Side-chain swaps in a nanobody against a stress-response barrel protein

The target is a stress-response A/B barrel domain-containing protein from Actinomycetes.

Target sequence: MITHIALFKLKDGIERSSPSVVEAEKFARAVGSHVPELVDWRVGWNMVDRDISYDFAVIGVLPDLAALEKYQANAFHQESVQKWREISDWVVADLEDS

Starting nanobody, numbered sequentially like the target: EVQLVESGGGLVQAGGSLRLSCAASGFTFSRAFLTWYRQAPGKEREWVAAITPYSVTDYADSVKGRFTISRDNSKNTVYLQMNSLKPEDTAVYYCNVGVDYRRVGPKFYWGQGTQVTVSS

A model of the two together, with the target as the first chain:
Amino acid sequence: MITHIALFKLKDGIERSSPSVVEAEKFARAVGSHVPELVDWRVGWNMVDRDISYDFAVIGVLPDLAALEKYQANAFHQESVQKWREISDWVVADLEDS
Amino acid sequence: EVQLVESGGGLVQAGGSLRLSCAASGFTFSRAFLTWYRQAPGKEREWVAAITPYSVTDYADSVKGRFTISRDNSKNTVYLQMNSLKPEDTAVYYCNVGVDYRRVGPKFYWGQGTQVTVSS
Repeated sequence: MITHIALFKLKDGIERSSPSVVEAEKFARAVGSHVPELVDWRVGWNMVDRDISYDFAVIGVLPDLAALEKYQANAFHQESVQKWREISDWVVADLEDS
Repeated sequence: EVQLVESGGGLVQAGGSLRLSCAASGFTFSRAFLTWYRQAPGKEREWVAAITPYSVTDYADSVKGRFTISRDNSKNTVYLQMNSLKPEDTAVYYCNVGVDYRRVGPKFYWGQGTQVTVSS
């Protein structure tokens, strides 16, 4: 099992309430139902405001590396990524669950 | 500087074939995600096919079985083989690359597009 984690930080001057962010959030929340390889999908906004906090997170669980590649190639996921590209920067980690 | 140059478009009769090429430079091609999009007049740009660095592919339902995406890392080129072309395949076809940047995520770059016209 692989746990995929992405942490997003909105670019300067972009408000959480803006139409572009509302749109990107809708896509991110829908990824779990559009990518059949995902075993689990969680997303959410940061609720604790620290200097080290990111703004939005996604967590996906995939059975193996082949499934991760299919997730990366998936059309709906790629559309979500392009929307988040416009409004944010992010970091990723992929954890192997033993 | 990231550059993408599409070629291979043209006019073709329905049922015919075309092979599109996208020559790439300015990034590590072997690590890149490559995607073909198309845009018909008066319509939104539509995702067509994608290929990962490990040659895992996916296709829009409308082109499955007719179109094949492939890559040649030695030539820094991605291809779209289009068979059994239909008039509804008429569009400008765009090559797109996602290039990963540490602590930023992917940035997306577009080619100029190549016109494909399928006549009946």

All structures and effects described here come from computer predictions, and real binding may differ.

What happens with Y54G+P106G, when the binder's Y54 rests against target E69, and P106 lies on target W90 and hydrogen-bonds through its backbone to R85? The pair is expected to hurt badly, leaving no reliable bound arrangement. Two glycines remove contact surface and probably loosen both CDR2 and CDR3.

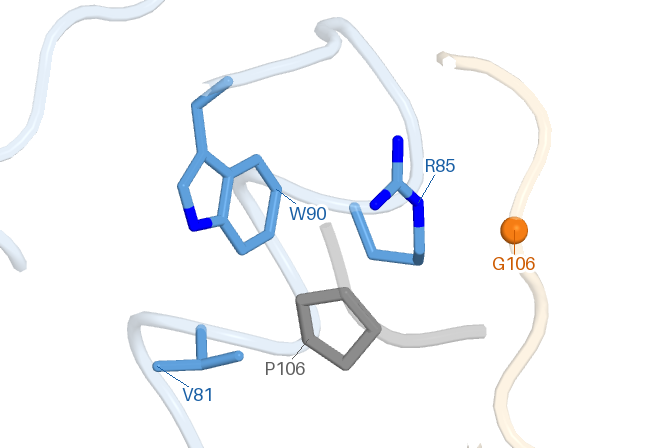
P106G is overlaid on the parent's pose near target V81, R85 and W90, with the old side chain gray, the new one orange and the target blue. Here and below, any dashes link polar atoms that lie close in one sampled model; the text goes by what most predictions agree on, which may be fewer bonds.

How does G105E+K107W fare, given that G105 only grazes target R85 and W90, and K107 grazes R85? It is expected to hurt greatly, and the nanobody finds no convincing placement. Glycine may be needed for a tight fit, though the bulky tryptophan could also be responsible.

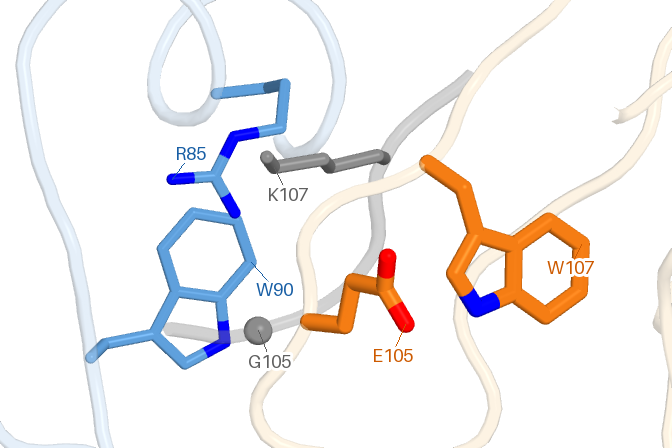
G105E+K107W is overlaid on the parent's pose beside target R85 and W90.

What about F33Y+V56I+F108M, where F33 touches target Q72, V56 touches E69 and K70, and F108 covers V81, Q82 and R85? Though chemically modest, these swaps are expected to hurt severely. No dependable complex emerges, perhaps because three packing surfaces change shape together.

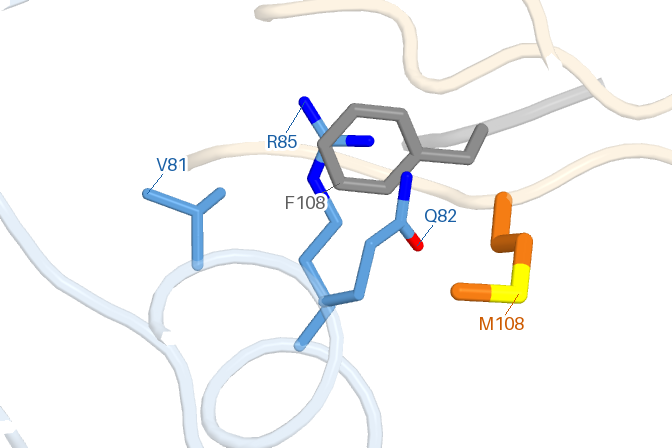
F108M is shown with target V81, Q82 and R85.

What does A50N+G105Q do, with A50 just reaching target A73 and G105 brushing R85 and W90? The design is expected to hurt a great deal, and its docking becomes uncertain. Both swaps put larger polar groups where space may be limited.

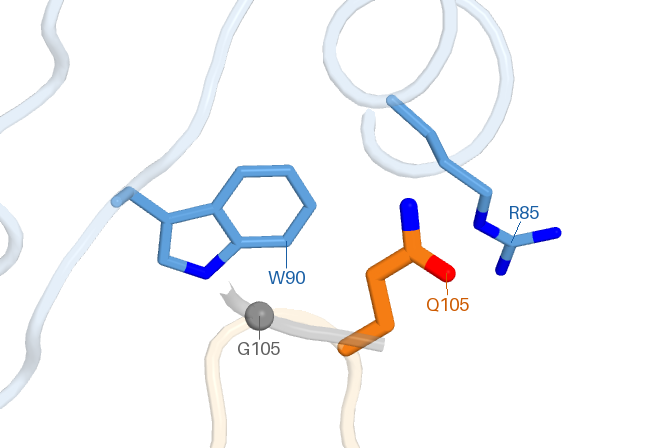
G105Q is shown with target R85 and W90.

How does F33I+V104S compare, when F33 contacts target Q72, and V104 rests on D89 and makes backbone hydrogen bonds to R85 and W90? This pair is expected to help and becomes the parent sequence. I33 still meets Q72, and S104 keeps the R85 bond and D89 contact, though the W90 bond drops out here. Binder A50 and T52 gain packing against target A73 and E69, respectively, so smaller side chains may let the surfaces settle closer.

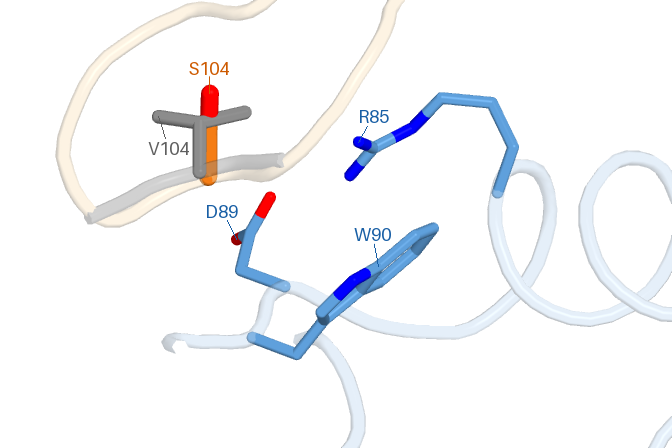
V104S is shown with target R85, D89 and W90.

What follows from Y54S+R103Y+K107E, where Y54 leans on target E69, R103 on V91, and K107 lightly on R85? The trio is expected to help, and all three swaps carry forward. S54 hydrogen-bonds to E69, E107 forms a salt bridge with R85, and Y103 only skims D89, W90 and V91. Replacing a positive charge with a negative one beside arginine is a plausible benefit, although no swap is tested alone.

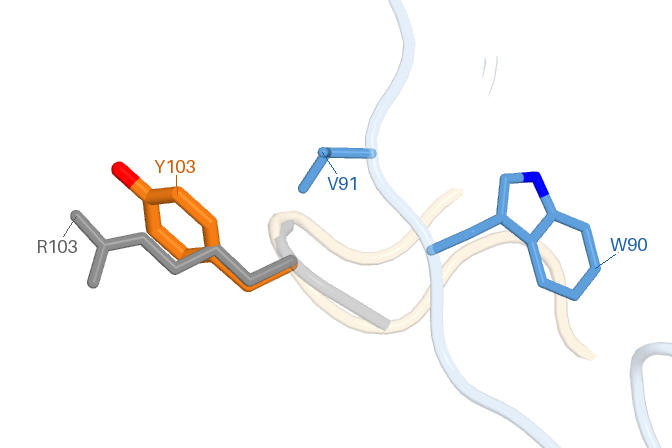
R103Y is shown with target W90 and V91.

What of G98P+P106A, when G98 has no lasting target contact and P106 engages target R85 and W90? These swaps are expected to help and join the parent sequence. P98 stays off the target, while A106 preserves both of proline's contacts. Binder I33 gains target A73, and Y37 gains a hydrogen bond to Q78. Meanwhile, A50 loses its packing on A73, V56 its contact with E69, and T57 its backbone bond to K70. Moving the proline may shape CDR3 more favorably, but the contacts alone do not explain the gain.

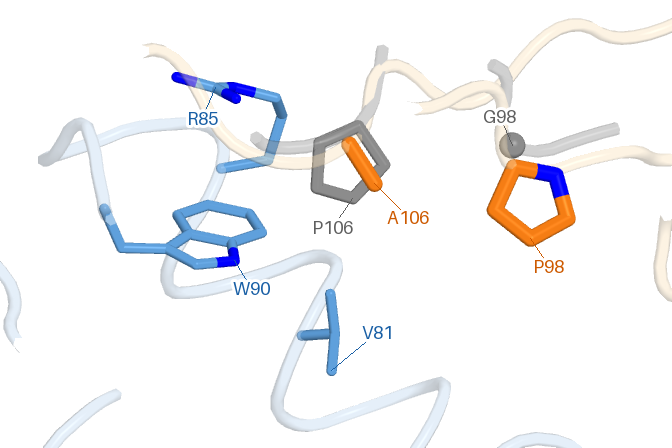
G98P+P106A is shown with target V81, R85 and W90.

How does P53W+A106H turn out, with P53 at the edge of target E69 and A106 bonded to R85 and resting on W90? It is expected to hurt sharply, with no trustworthy binding position. Either aromatic ring could crowd a site that accommodates a compact residue.

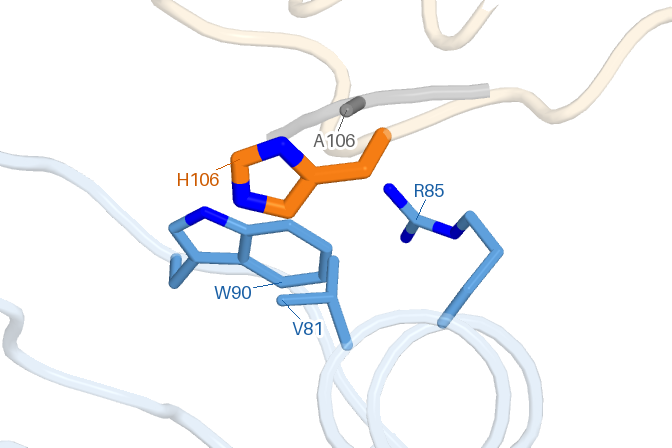
A106H is overlaid on the parent's pose near target V81, R85 and W90.

What if S54Y+S104V restores two starting residues, now that S54 bonds to target E69 through side chain and backbone, and S104 makes backbone bonds to R85 and W90? The reversal is expected to hurt heavily, and no clear complex forms. Both residues were tolerated at the start, so their effect probably depends on the swaps made since.

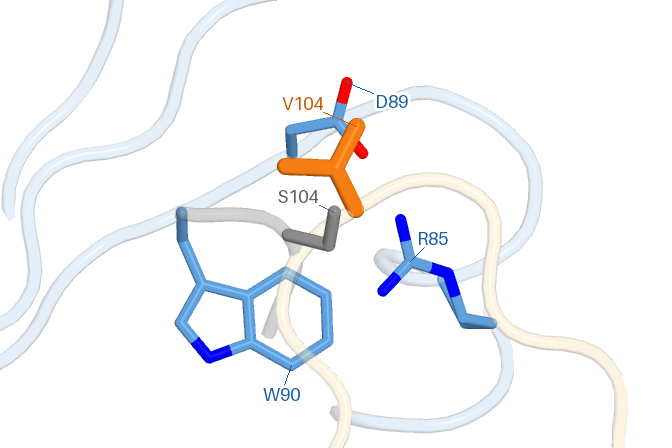
S104V is overlaid on the parent's pose near target R85, D89 and W90.

What does P53V+S54Y do where P53 grazes target E69 and S54 hydrogen-bonds to it? This design is expected to hurt badly and lacks a reliable placement. A second setback involving Y54 suggests that serine's short reach suits E69, though losing proline could also unsettle CDR2.

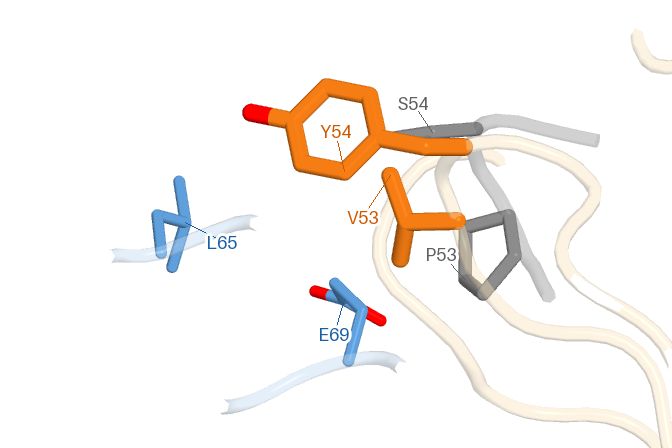
P53V+S54Y is shown with target L65 and E69.

How does Y103A+G105R fare, when Y103 skims target D89, W90 and V91, and G105 now shares a backbone hydrogen bond with W90? It is expected to hurt greatly, leaving the docking unresolved. Negative, neutral and positive replacements for G105 have all accompanied large losses, which points toward size or backbone geometry more than charge.

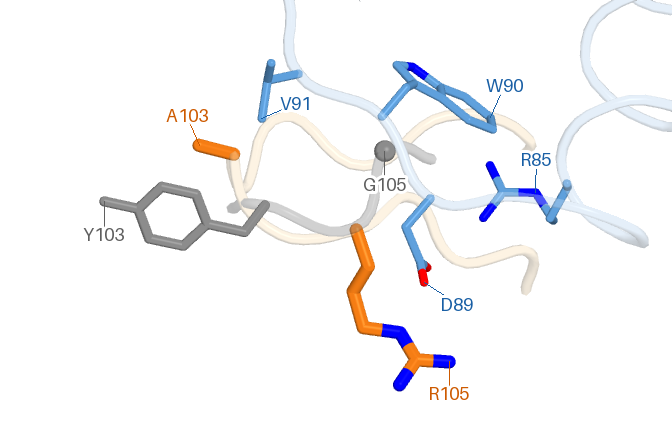
Y103A+G105R is shown with target R85, D89, W90 and V91.

What comes of P53Y+S104Y, with P53 barely reaching target E69 and S104 bonded to R85 and W90? The pair is expected to hurt considerably. Y53 contacts E69 and Q72 and hydrogen-bonds to Q72, but Y104 holds no stable contact. Binder A50, V56 and T57 recover their earlier interactions, while I33 loses target A73 and Y37 loses Q78. The gains around CDR2 apparently cannot make up for the lost bonds, particularly those of CDR3.

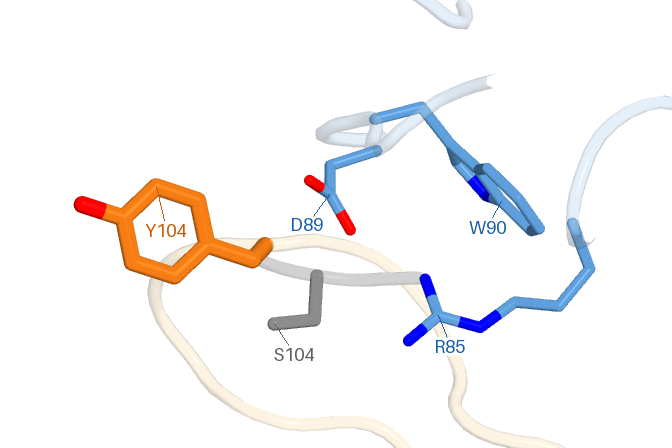
S104Y is shown with target R85, D89 and W90.

What about I33Y+Y103R, where I33 sits against target Q72 and A73, and Y103 brushes D89, W90 and V91? These swaps are expected to hurt severely, with no convincing bound arrangement. Arginine was present at 103 in an earlier design that improved, so suspicion leans toward the larger tyrosine at 33.

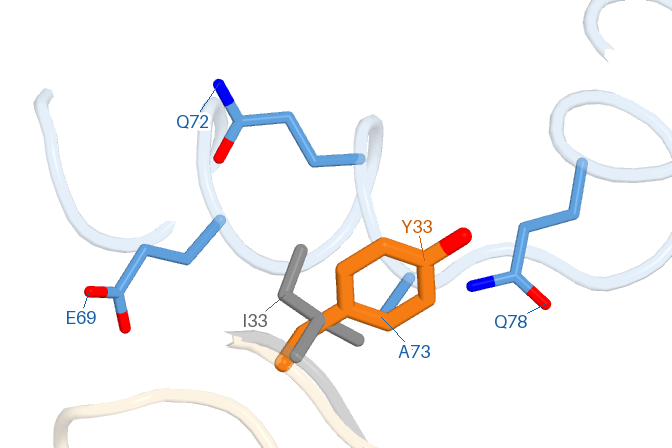
I33Y is overlaid on the parent's pose near target E69, Q72, A73 and Q78.

How does A50F+Y103S compare, given that A50 lightly touches target A73 and Y103 lightly touches D89, W90 and V91? The design is expected to hurt a great deal. F50 presses against target K70 and A73, S103 remains peripheral, and binder F108 gains contact with Q78. However, binder T35 and W47 lose hydrogen bonds to target Q78, and Y37 loses its bond to Q82. The new ring may wedge the surfaces out of alignment.

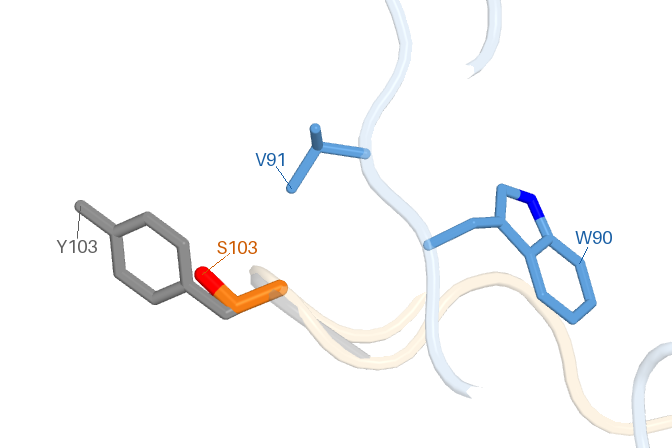
Y103S is shown with target W90 and V91.

What happens with T35R+F108R, when T35 hydrogen-bonds to target Q78 and F108 lies on V81 and Q82? The pair is expected to hurt sharply, and no dependable complex remains. Long, charged arginines probably substitute poorly for a short hydrogen-bond partner and a hydrophobic ring.

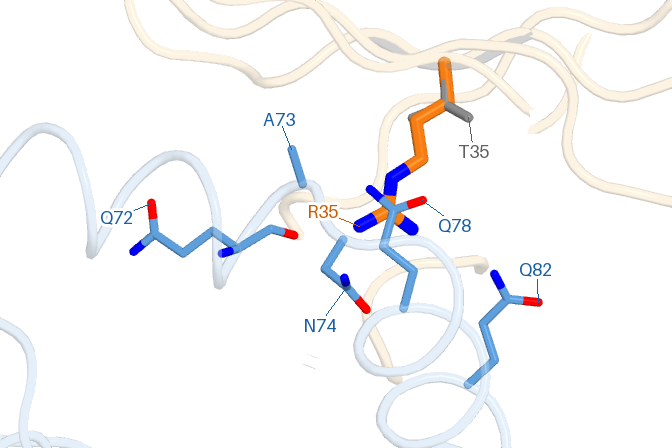
T35R is overlaid on the parent's pose near target Q72, A73, N74, Q78 and Q82.

What does I33Y+S54L do, with I33 against target Q72 and A73, and S54 bonded to E69? It is expected to hurt heavily, again without a reliable placement. Leucine has no hydroxyl to offer E69, and tyrosine at 33 has appeared only in much poorer designs, so both may contribute.

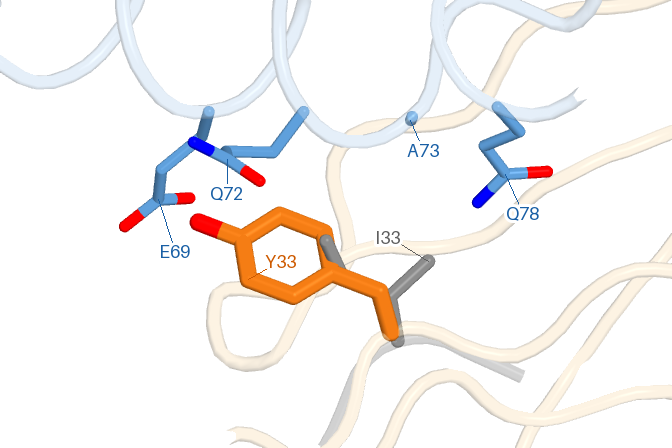
I33Y is shown with target E69, Q72, A73 and Q78.

The best design overall carries F33I+Y54S+G98P+R103Y+V104S+P106A+K107E. It has a confidently modelled interface and is predicted to be far better than the start.

Its sequence is: EVQLVESGGGLVQAGGSLRLSCAASGFTFSRAILTWYRQAPGKEREWVAAITPSSVTDYADSVKGRFTISRDNSKNTVYLQMNSLKPEDTAVYYCNVPVDYRYSGAEFYWGQGTQVTVSS

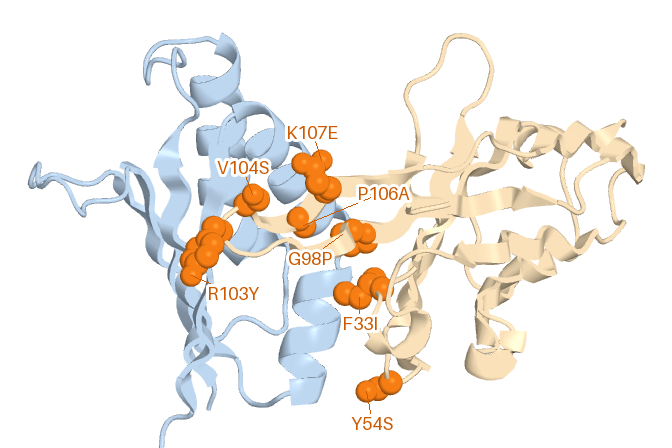
The final complex shows the target in pale blue and the binder in pale orange, with side chains that differ from the start as orange spheres.

Along the target's helical surface, the predictions favor short hydroxyl side chains at binder positions 52 and 54 for target E69, valine at 56 against K70, and isoleucine at 33 against Q72 and A73. Binder T35, Y37 and W47 supply hydrogen bonds to target Q78, with Y37 also bonding to Q82 and W47 resting on A75. The hydrophobic ring of binder F108 covers target V81 and Q82.

Near target R85 and W90, the predictions favor small residues, S104, G105 and A106, that bond through their backbones, followed by an acidic E107 to pair with R85. They disfavor tyrosine at 33, larger residues at 50, 53 and 104 to 106, hydrophobic bulk at 54, and arginines at 35 and 108. Because every design changes several positions, these preferences remain inferences from combinations.